Edits to a minibinder against dTDP-4-dehydrorhamnose 3,5-epimerase

Target sequence: MAIEFDIQESKILKGVYIITPNKFRDLRGEIWTAFTDEYLSKLVPDGIKFKHDKFINSHFNVLRGIHGDVKTYKLVTCVYGEVHQVVVDCRKDSPTYLKWEKFIISYKNQQLILLPPNMGNSHYVSSKEAVYYYKLAYEGEYMDAPDQFTYAWNDERIGIDWPTNTPILSDRDILATKNKG

Starting binder sequence: GYKAEIAKIRELAKEVTLPAPREMFLTWFRLSLEYPGDPEAMAELEEIRKLIKEVMKILKARGEDPEGSLNQ

Predicted starting complex, target first:
Amino acid sequence: MAIEFDIQESKILKGVYIITPNKFRDLRGEIWTAFTDEYLSKLVPDGIKFKHDKFINSHFNVLRGIHGDVKTYKLVTCVYGEVHQVVVDCRKDSPTYLKWEKFIISYKNQQLILLPPNMGNSHYVSSKEAVYYYKLAYEGEYMDAPDQFTYAWNDERIGIDWPTNTPILSDRDILATKNKG
Amino acid sequence: GYKAEIAKIRELAKEVTLPAPREMFLTWFRLSLEYPGDPEAMAELEEIRKLIKEVMKILKARGEDPEGSLNQ
């Protein structure tokens, strides 16, 4: 069976792509290919290389975000469990500034989302636990949190419809709720 | 005020240990939220942000990974 990808640009957020691999299923379970350099290199500027990968294991009711930066491309997915992936347009000159889009990602749909720079990235764990995976592409150095901007998960200007009002948050994300400007 | 907390961050930075960038970052981030319209504070906080990155660079060059600590 050939490896195939359905690749769609978001109808809401220009430059955001939704990637759905096909998968093979038998009595043992299922297998799919997350990405190939062939398709991924076509979705980013020439010379931008994916060079940094992360896995995040989180418990039920954990919410991480909203975090972004001005330089990275991110390819994100959920490899175990289920997350509500939310992307926020943080591009200040964009006609869709502070608009958002939600993707419910699990092994059942195996979706990956490509985020350009200046997008807010966030996810909520709706399963007992989840393993979130992402690849980063950038030039030069990137020091994570000190190079990022932060929006509160519940920022009223954004208005994300999270399934809870009481998520488990990091210290950083708690602090963000104390000043929504 | 914020000057005392910045002085504490500068002393912490001298130790160049794996826990330091997290404590520096959380303090820096909180102060950034508390003093957004104070030009003197903003200038000092930008110097602290650069110092956090300098400490992280030294730790990474030693083969340590401070990024996990910053995120939780």

All structures and effects described here come from computational prediction, and none has been measured.

Round 1. The predicted outcome of Y2W is no real change in binding. This position in the binder's first helix makes no stable contact with the target as either tyrosine or tryptophan, so the larger ring has nothing to engage. The starting sequence remains the best design so far.

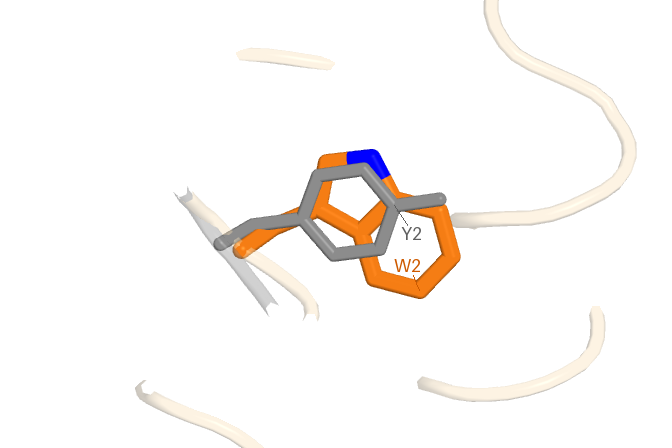
The Y2W site, with no target residue near enough to draw; close-ups show the old side chain in gray, the new one in orange and target residues in blue. Dashes in these pictures mark polar contacts in a single prediction; some don't hold up in repeat predictions, and the text doesn't count them.

Round 2. As a result of E67W, predicted affinity decreases. In binder helix 4, E67 forms a salt bridge with target K54 while lying against the like-charged D144. Tryptophan gives up the bridge, hydrogen-bonds to D144 and reaches P146. Binder N71 gains a hydrogen bond to target Y142, but binder R49 loses its bond to the P146 backbone, and binder K53 and M56 leave target M143. The bulky ring may unsettle helix 3, and the edit is dropped.

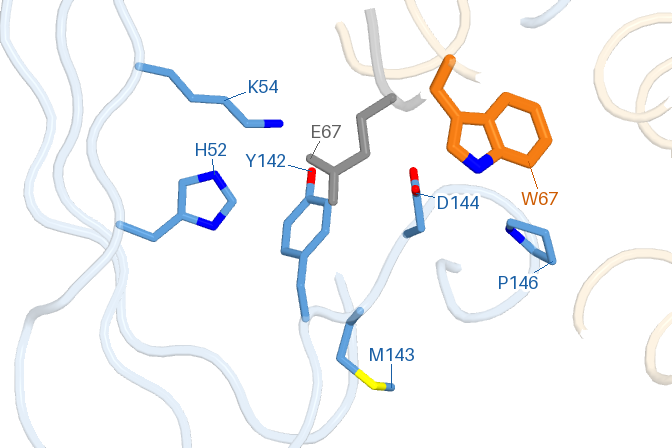
E67W with target H52, K54, Y142, M143, D144 and P146.

Round 3. Binding after E67Q is predicted to be essentially unchanged. Glutamine rests against target Y142, without the K54 salt bridge or the charge conflict with D144, and these changes may cancel. Elsewhere, binder Q72 gains a backbone hydrogen bond to target S170, while binder M56, K60 and N71 lose contacts. The bridge alone therefore seems unlikely to explain round 2. E67 is retained.

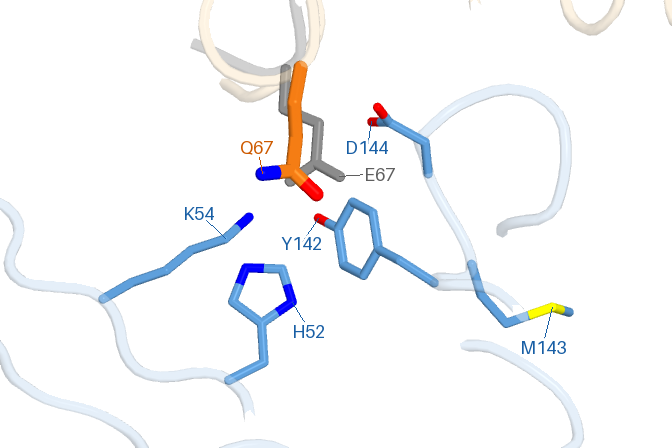
E67Q with target H52, K54, Y142, M143 and D144.

Round 4. If R30V is introduced, the predicted effect is weaker binding. Both arginine and valine at this helix 2 position lie against target L175, so the local contact does not explain the decline. Further away, contacts shift toward target Y142 and D144, while binder R49 loses its hydrogen bond to target P146, I52 leaves that proline and K53 leaves target M143. The edit is not kept.

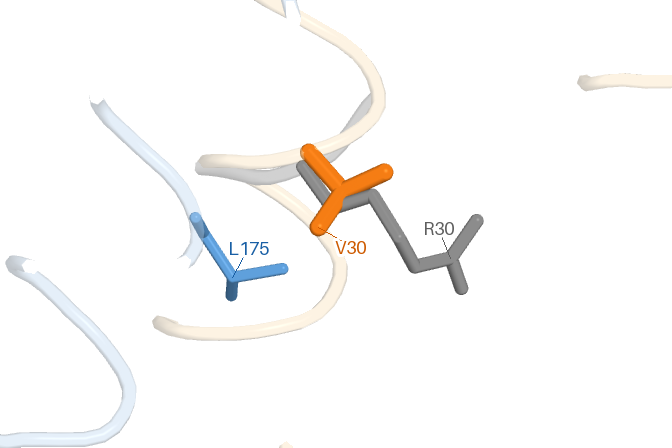
R30V with target L175.

Round 5. The computed outcome of I52R is a large loss of binding. I52, in binder helix 3, offers a nonpolar surface to the ring of target P146. Arginine still touches the proline and adds a salt bridge to D144, but binder K53 and M56 lose their packing against target M143. Burying a long, charged side chain here probably costs more than the ion pair returns. I52 stays.

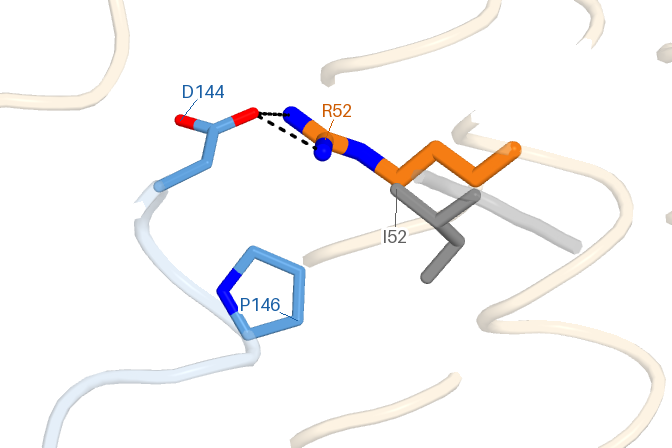
I52R with target D144 and P146.

Round 6. With N71S, predicted affinity holds. N71, in binder helix 4, hydrogen-bonds to target D144, whereas the shorter serine finds no lasting partner. Binder K60 also slips away from target M143. Neither interaction appears to contribute much in this design, but the edit offers no advantage and is set aside.

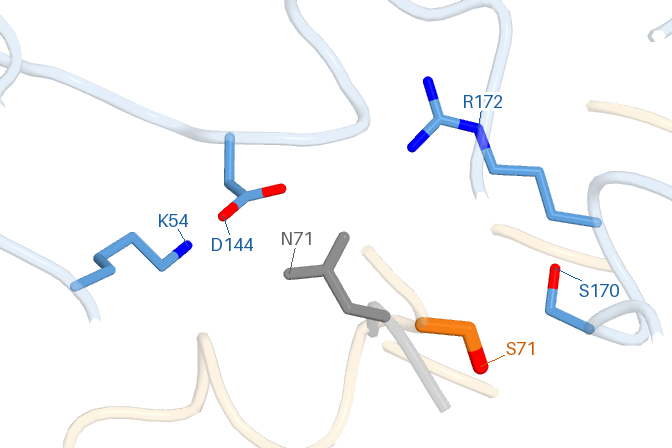
N71S with target K54, D144, S170 and R172.

Round 7. Binding after S69V is predicted to improve. Neither residue at this helix 4 position is in stable contact with the target, and the neighboring binder L70 loses its contact with target P146. The contacts do not account for the gain, although valine might help organize the binder's own fold. The S69V variant becomes the best design so far.

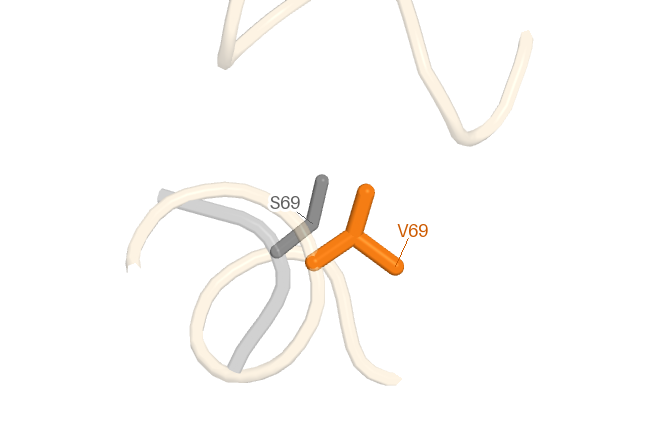
The S69V site, with no target residue near enough to draw.

Round 8. If R22Y is introduced, binding is expected to be strongly impaired. In binder helix 2, R22 forms a salt bridge with target D171, which tyrosine replaces with a hydrogen bond. Despite new contacts around target Y142 and D144, binder L26 leaves target R172, and binder R49 and K53 lose polar links to the P146 backbone and E141, respectively. D171 seems to need a positive partner, and R22 is retained.

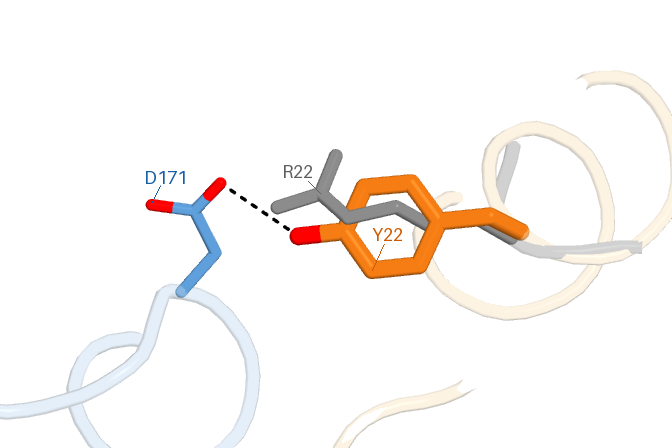
R22Y with target D171.

Round 9. The predicted outcome of R49V is a large loss of binding. From binder helix 3, R49 lies along target P146, hydrogen-bonds to its backbone and pairs with the charge of D147. Valine preserves only the nonpolar contact, and binder K53 also loses its bridge to target E141 and its packing against D147. The arginine's reach and charged tip both appear important, and the edit is discarded.

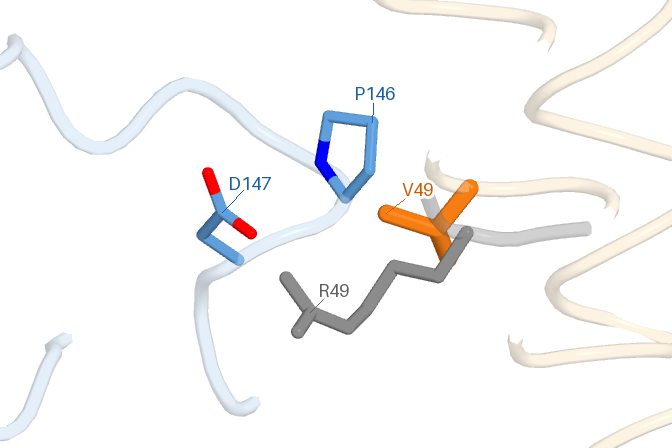
R49V with target P146 and D147.

Round 10. As a result of L26V, modelled affinity decreases sharply. L26 extends from binder helix 2 to rest against D171 and R172 in a target helix. Valine, one carbon shorter, reaches neither and only grazes L175. Nonpolar character alone is evidently insufficient, probably because the side chain must span the gap between the helices. L26 stays.

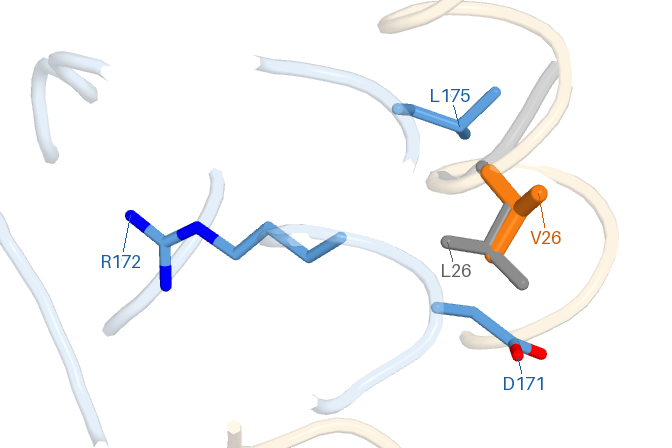
L26V with target D171, R172 and L175.

Round 11. Binding after F29H is predicted to be greatly reduced. F29, in binder helix 2, sits among target T150, R172, L175 and A176. Histidine keeps much of this arrangement and hydrogen-bonds to the R172 backbone, but loses A176, while binder K53 loses its bridge to target E141. A smaller, more polar ring seems poorly suited to this largely nonpolar site, even with the added bond. The edit is dropped.

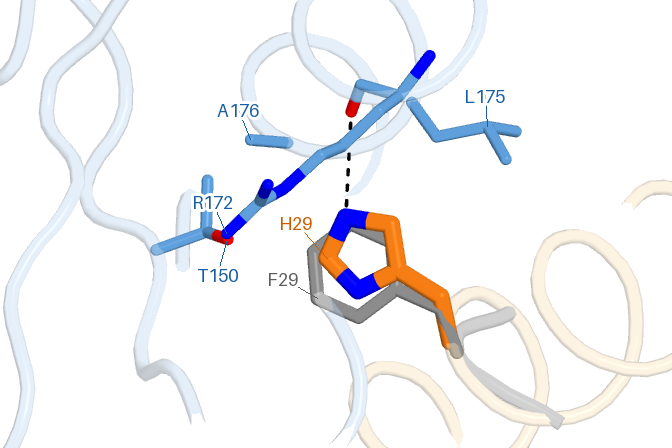
F29H with target T150, R172, L175 and A176.

Round 12. If K60D is introduced, the prediction is weaker binding. Lysine and aspartate at this helix 3 position both make only glancing contact with target M143, so the contacts leave the result unexplained. Aspartate is generally unfavorable within helices, which may contribute. K60 is retained.

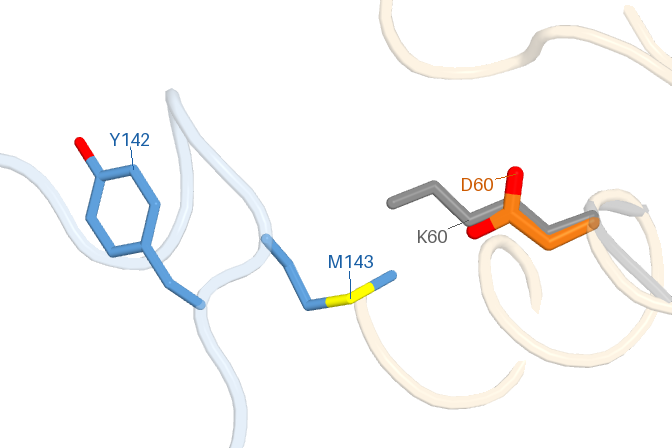
K60D with target Y142 and M143.

Round 13. The computed outcome of F25V is a large loss of binding. The ring of F25, in binder helix 2, links target A145 and P146 with R172 in a separate helix. Valine only brushes the alanine and proline. Binder W28, L33 and L70 pick up contacts, but L70 leaves target A145 and binder N71 loses its bond to target D144. The smaller side chain probably leaves a gap that its neighbors cannot fill, and F25 stays.

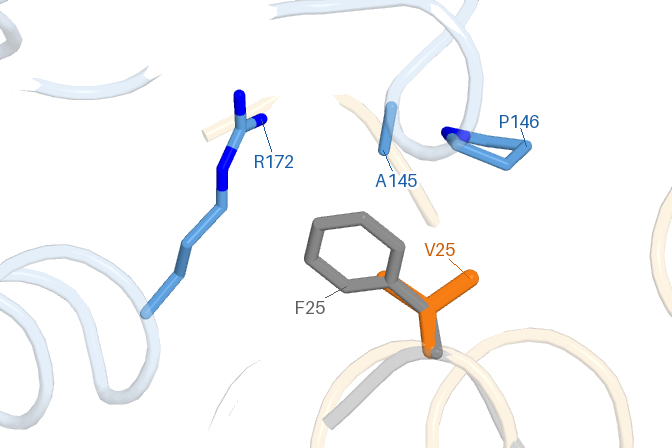
F25V with target A145, P146 and R172.

Round 14. As a result of R30A, predicted affinity decreases. Like valine in round 4, alanine still touches target L175, and contacts again shift toward Y142 and D144. Binder R49 again loses its bond to the target P146 backbone, and binder K53 parts from target E141 and M143. The shared pattern suggests that R30 indirectly helps position the binder, through its length or charge. The edit is not kept.

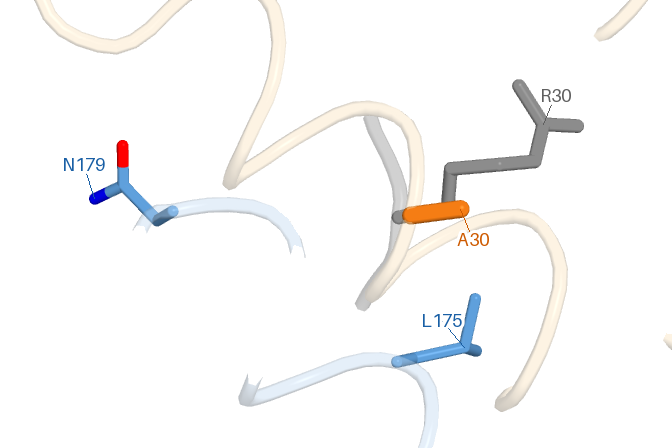
R30A with target L175 and N179.

Round 15. Binding after P21V is predicted to improve. Neither residue at this helix 2 position has a stable target contact, but helix 4 and the tail become more engaged. Binder L70 regains target P146, N71 hydrogen-bonds to target R172, and Q72 forms a backbone-to-backbone hydrogen bond with target D171, although binder L26 leaves R172. Removing the rigid proline may let the binder settle more closely. The P21V/S69V variant becomes the best design so far.

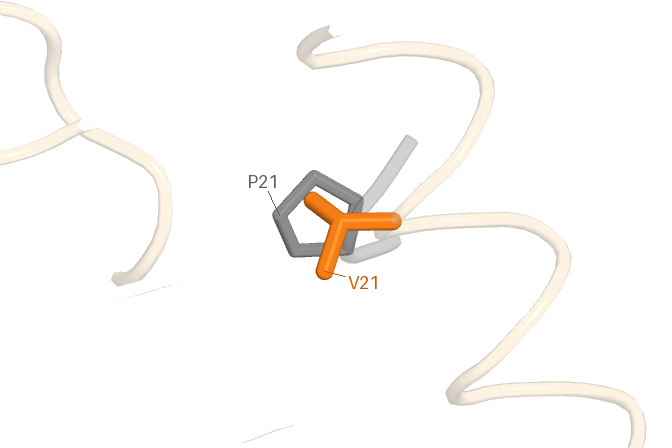
The P21V site, with no target residue near enough to draw.

Round 16. If F29D is introduced, binding is expected to be strongly impaired. Aspartate loses the phenylalanine's contacts with target T150, L175 and A176, and only skims R172 despite their opposite charges. Binder R49, L70 and N71 also lose interactions with target P146 or D144. Together with round 11, this suggests that the site needs a large hydrophobic side chain. F29 stays.

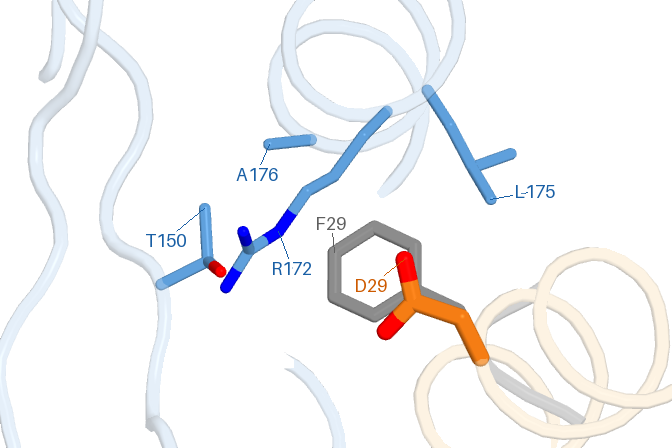
F29D with target T150, R172, L175 and A176.

Round 17. The predicted outcome of K60E is no real change in binding. Glutamate, like lysine, lies at the fringe of target M143. Negative charge alone is thus unlikely to explain round 12, and aspartate's shorter side chain or poorer helix propensity is more plausible, although the two edits were made on different backgrounds. K60 is retained.

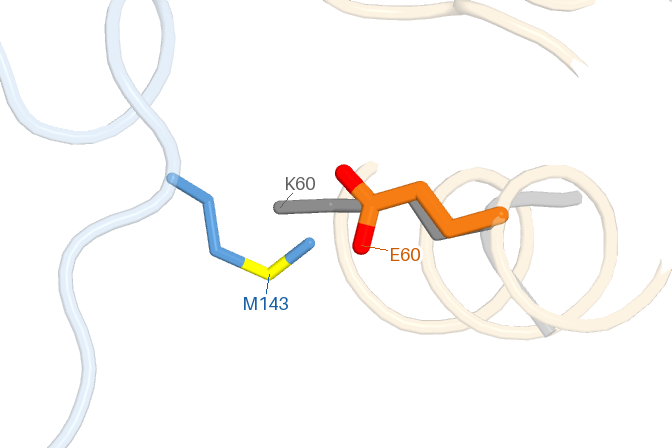
K60E with target M143.

The best design overall carries P21V/S69V. Its interface is modelled with confidence, and it is predicted to bind far better than the starting design.

Final binder sequence: GYKAEIAKIRELAKEVTLPAVREMFLTWFRLSLEYPGDPEAMAELEEIRKLIKEVMKILKARGEDPEGVLNQ

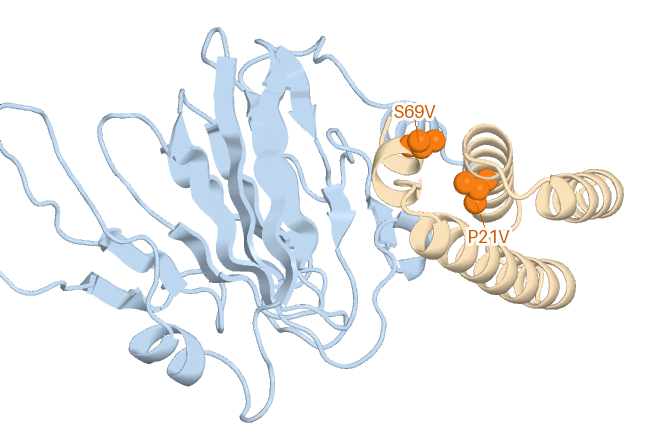
The final complex, with the target in pale blue, the binder in pale orange and the side chains changed by P21V/S69V as orange spheres.

Against this target, the predictions favor a hydrophobic center bordered by positive charges. On binder helix 2, they favor large nonpolar rings at F25, which spans target A145, P146 and R172, and at F29, which sits among target T150, R172, L175 and A176. Binder position 26 needs the reach of leucine, and position 52 suits a nonpolar residue against target P146. Arginine is preferred at binder positions 22 and 49, opposite target D171 and D147, and at position 30 for less direct reasons. Binder K53, M56 and K57 also cover target M143 and nearby acidic residues, but are not tested by any edit.

The predictions disfavor shortening the central side chains or trading their nonpolar surface for a new hydrogen bond or salt bridge. They also disfavor tryptophan at binder position 67 and aspartate at 60, although E67Q, K60E and N71S are tolerated. They favor valine at binder positions 21 and 69, outside the contact surface, where it may help present the interface side chains to the target.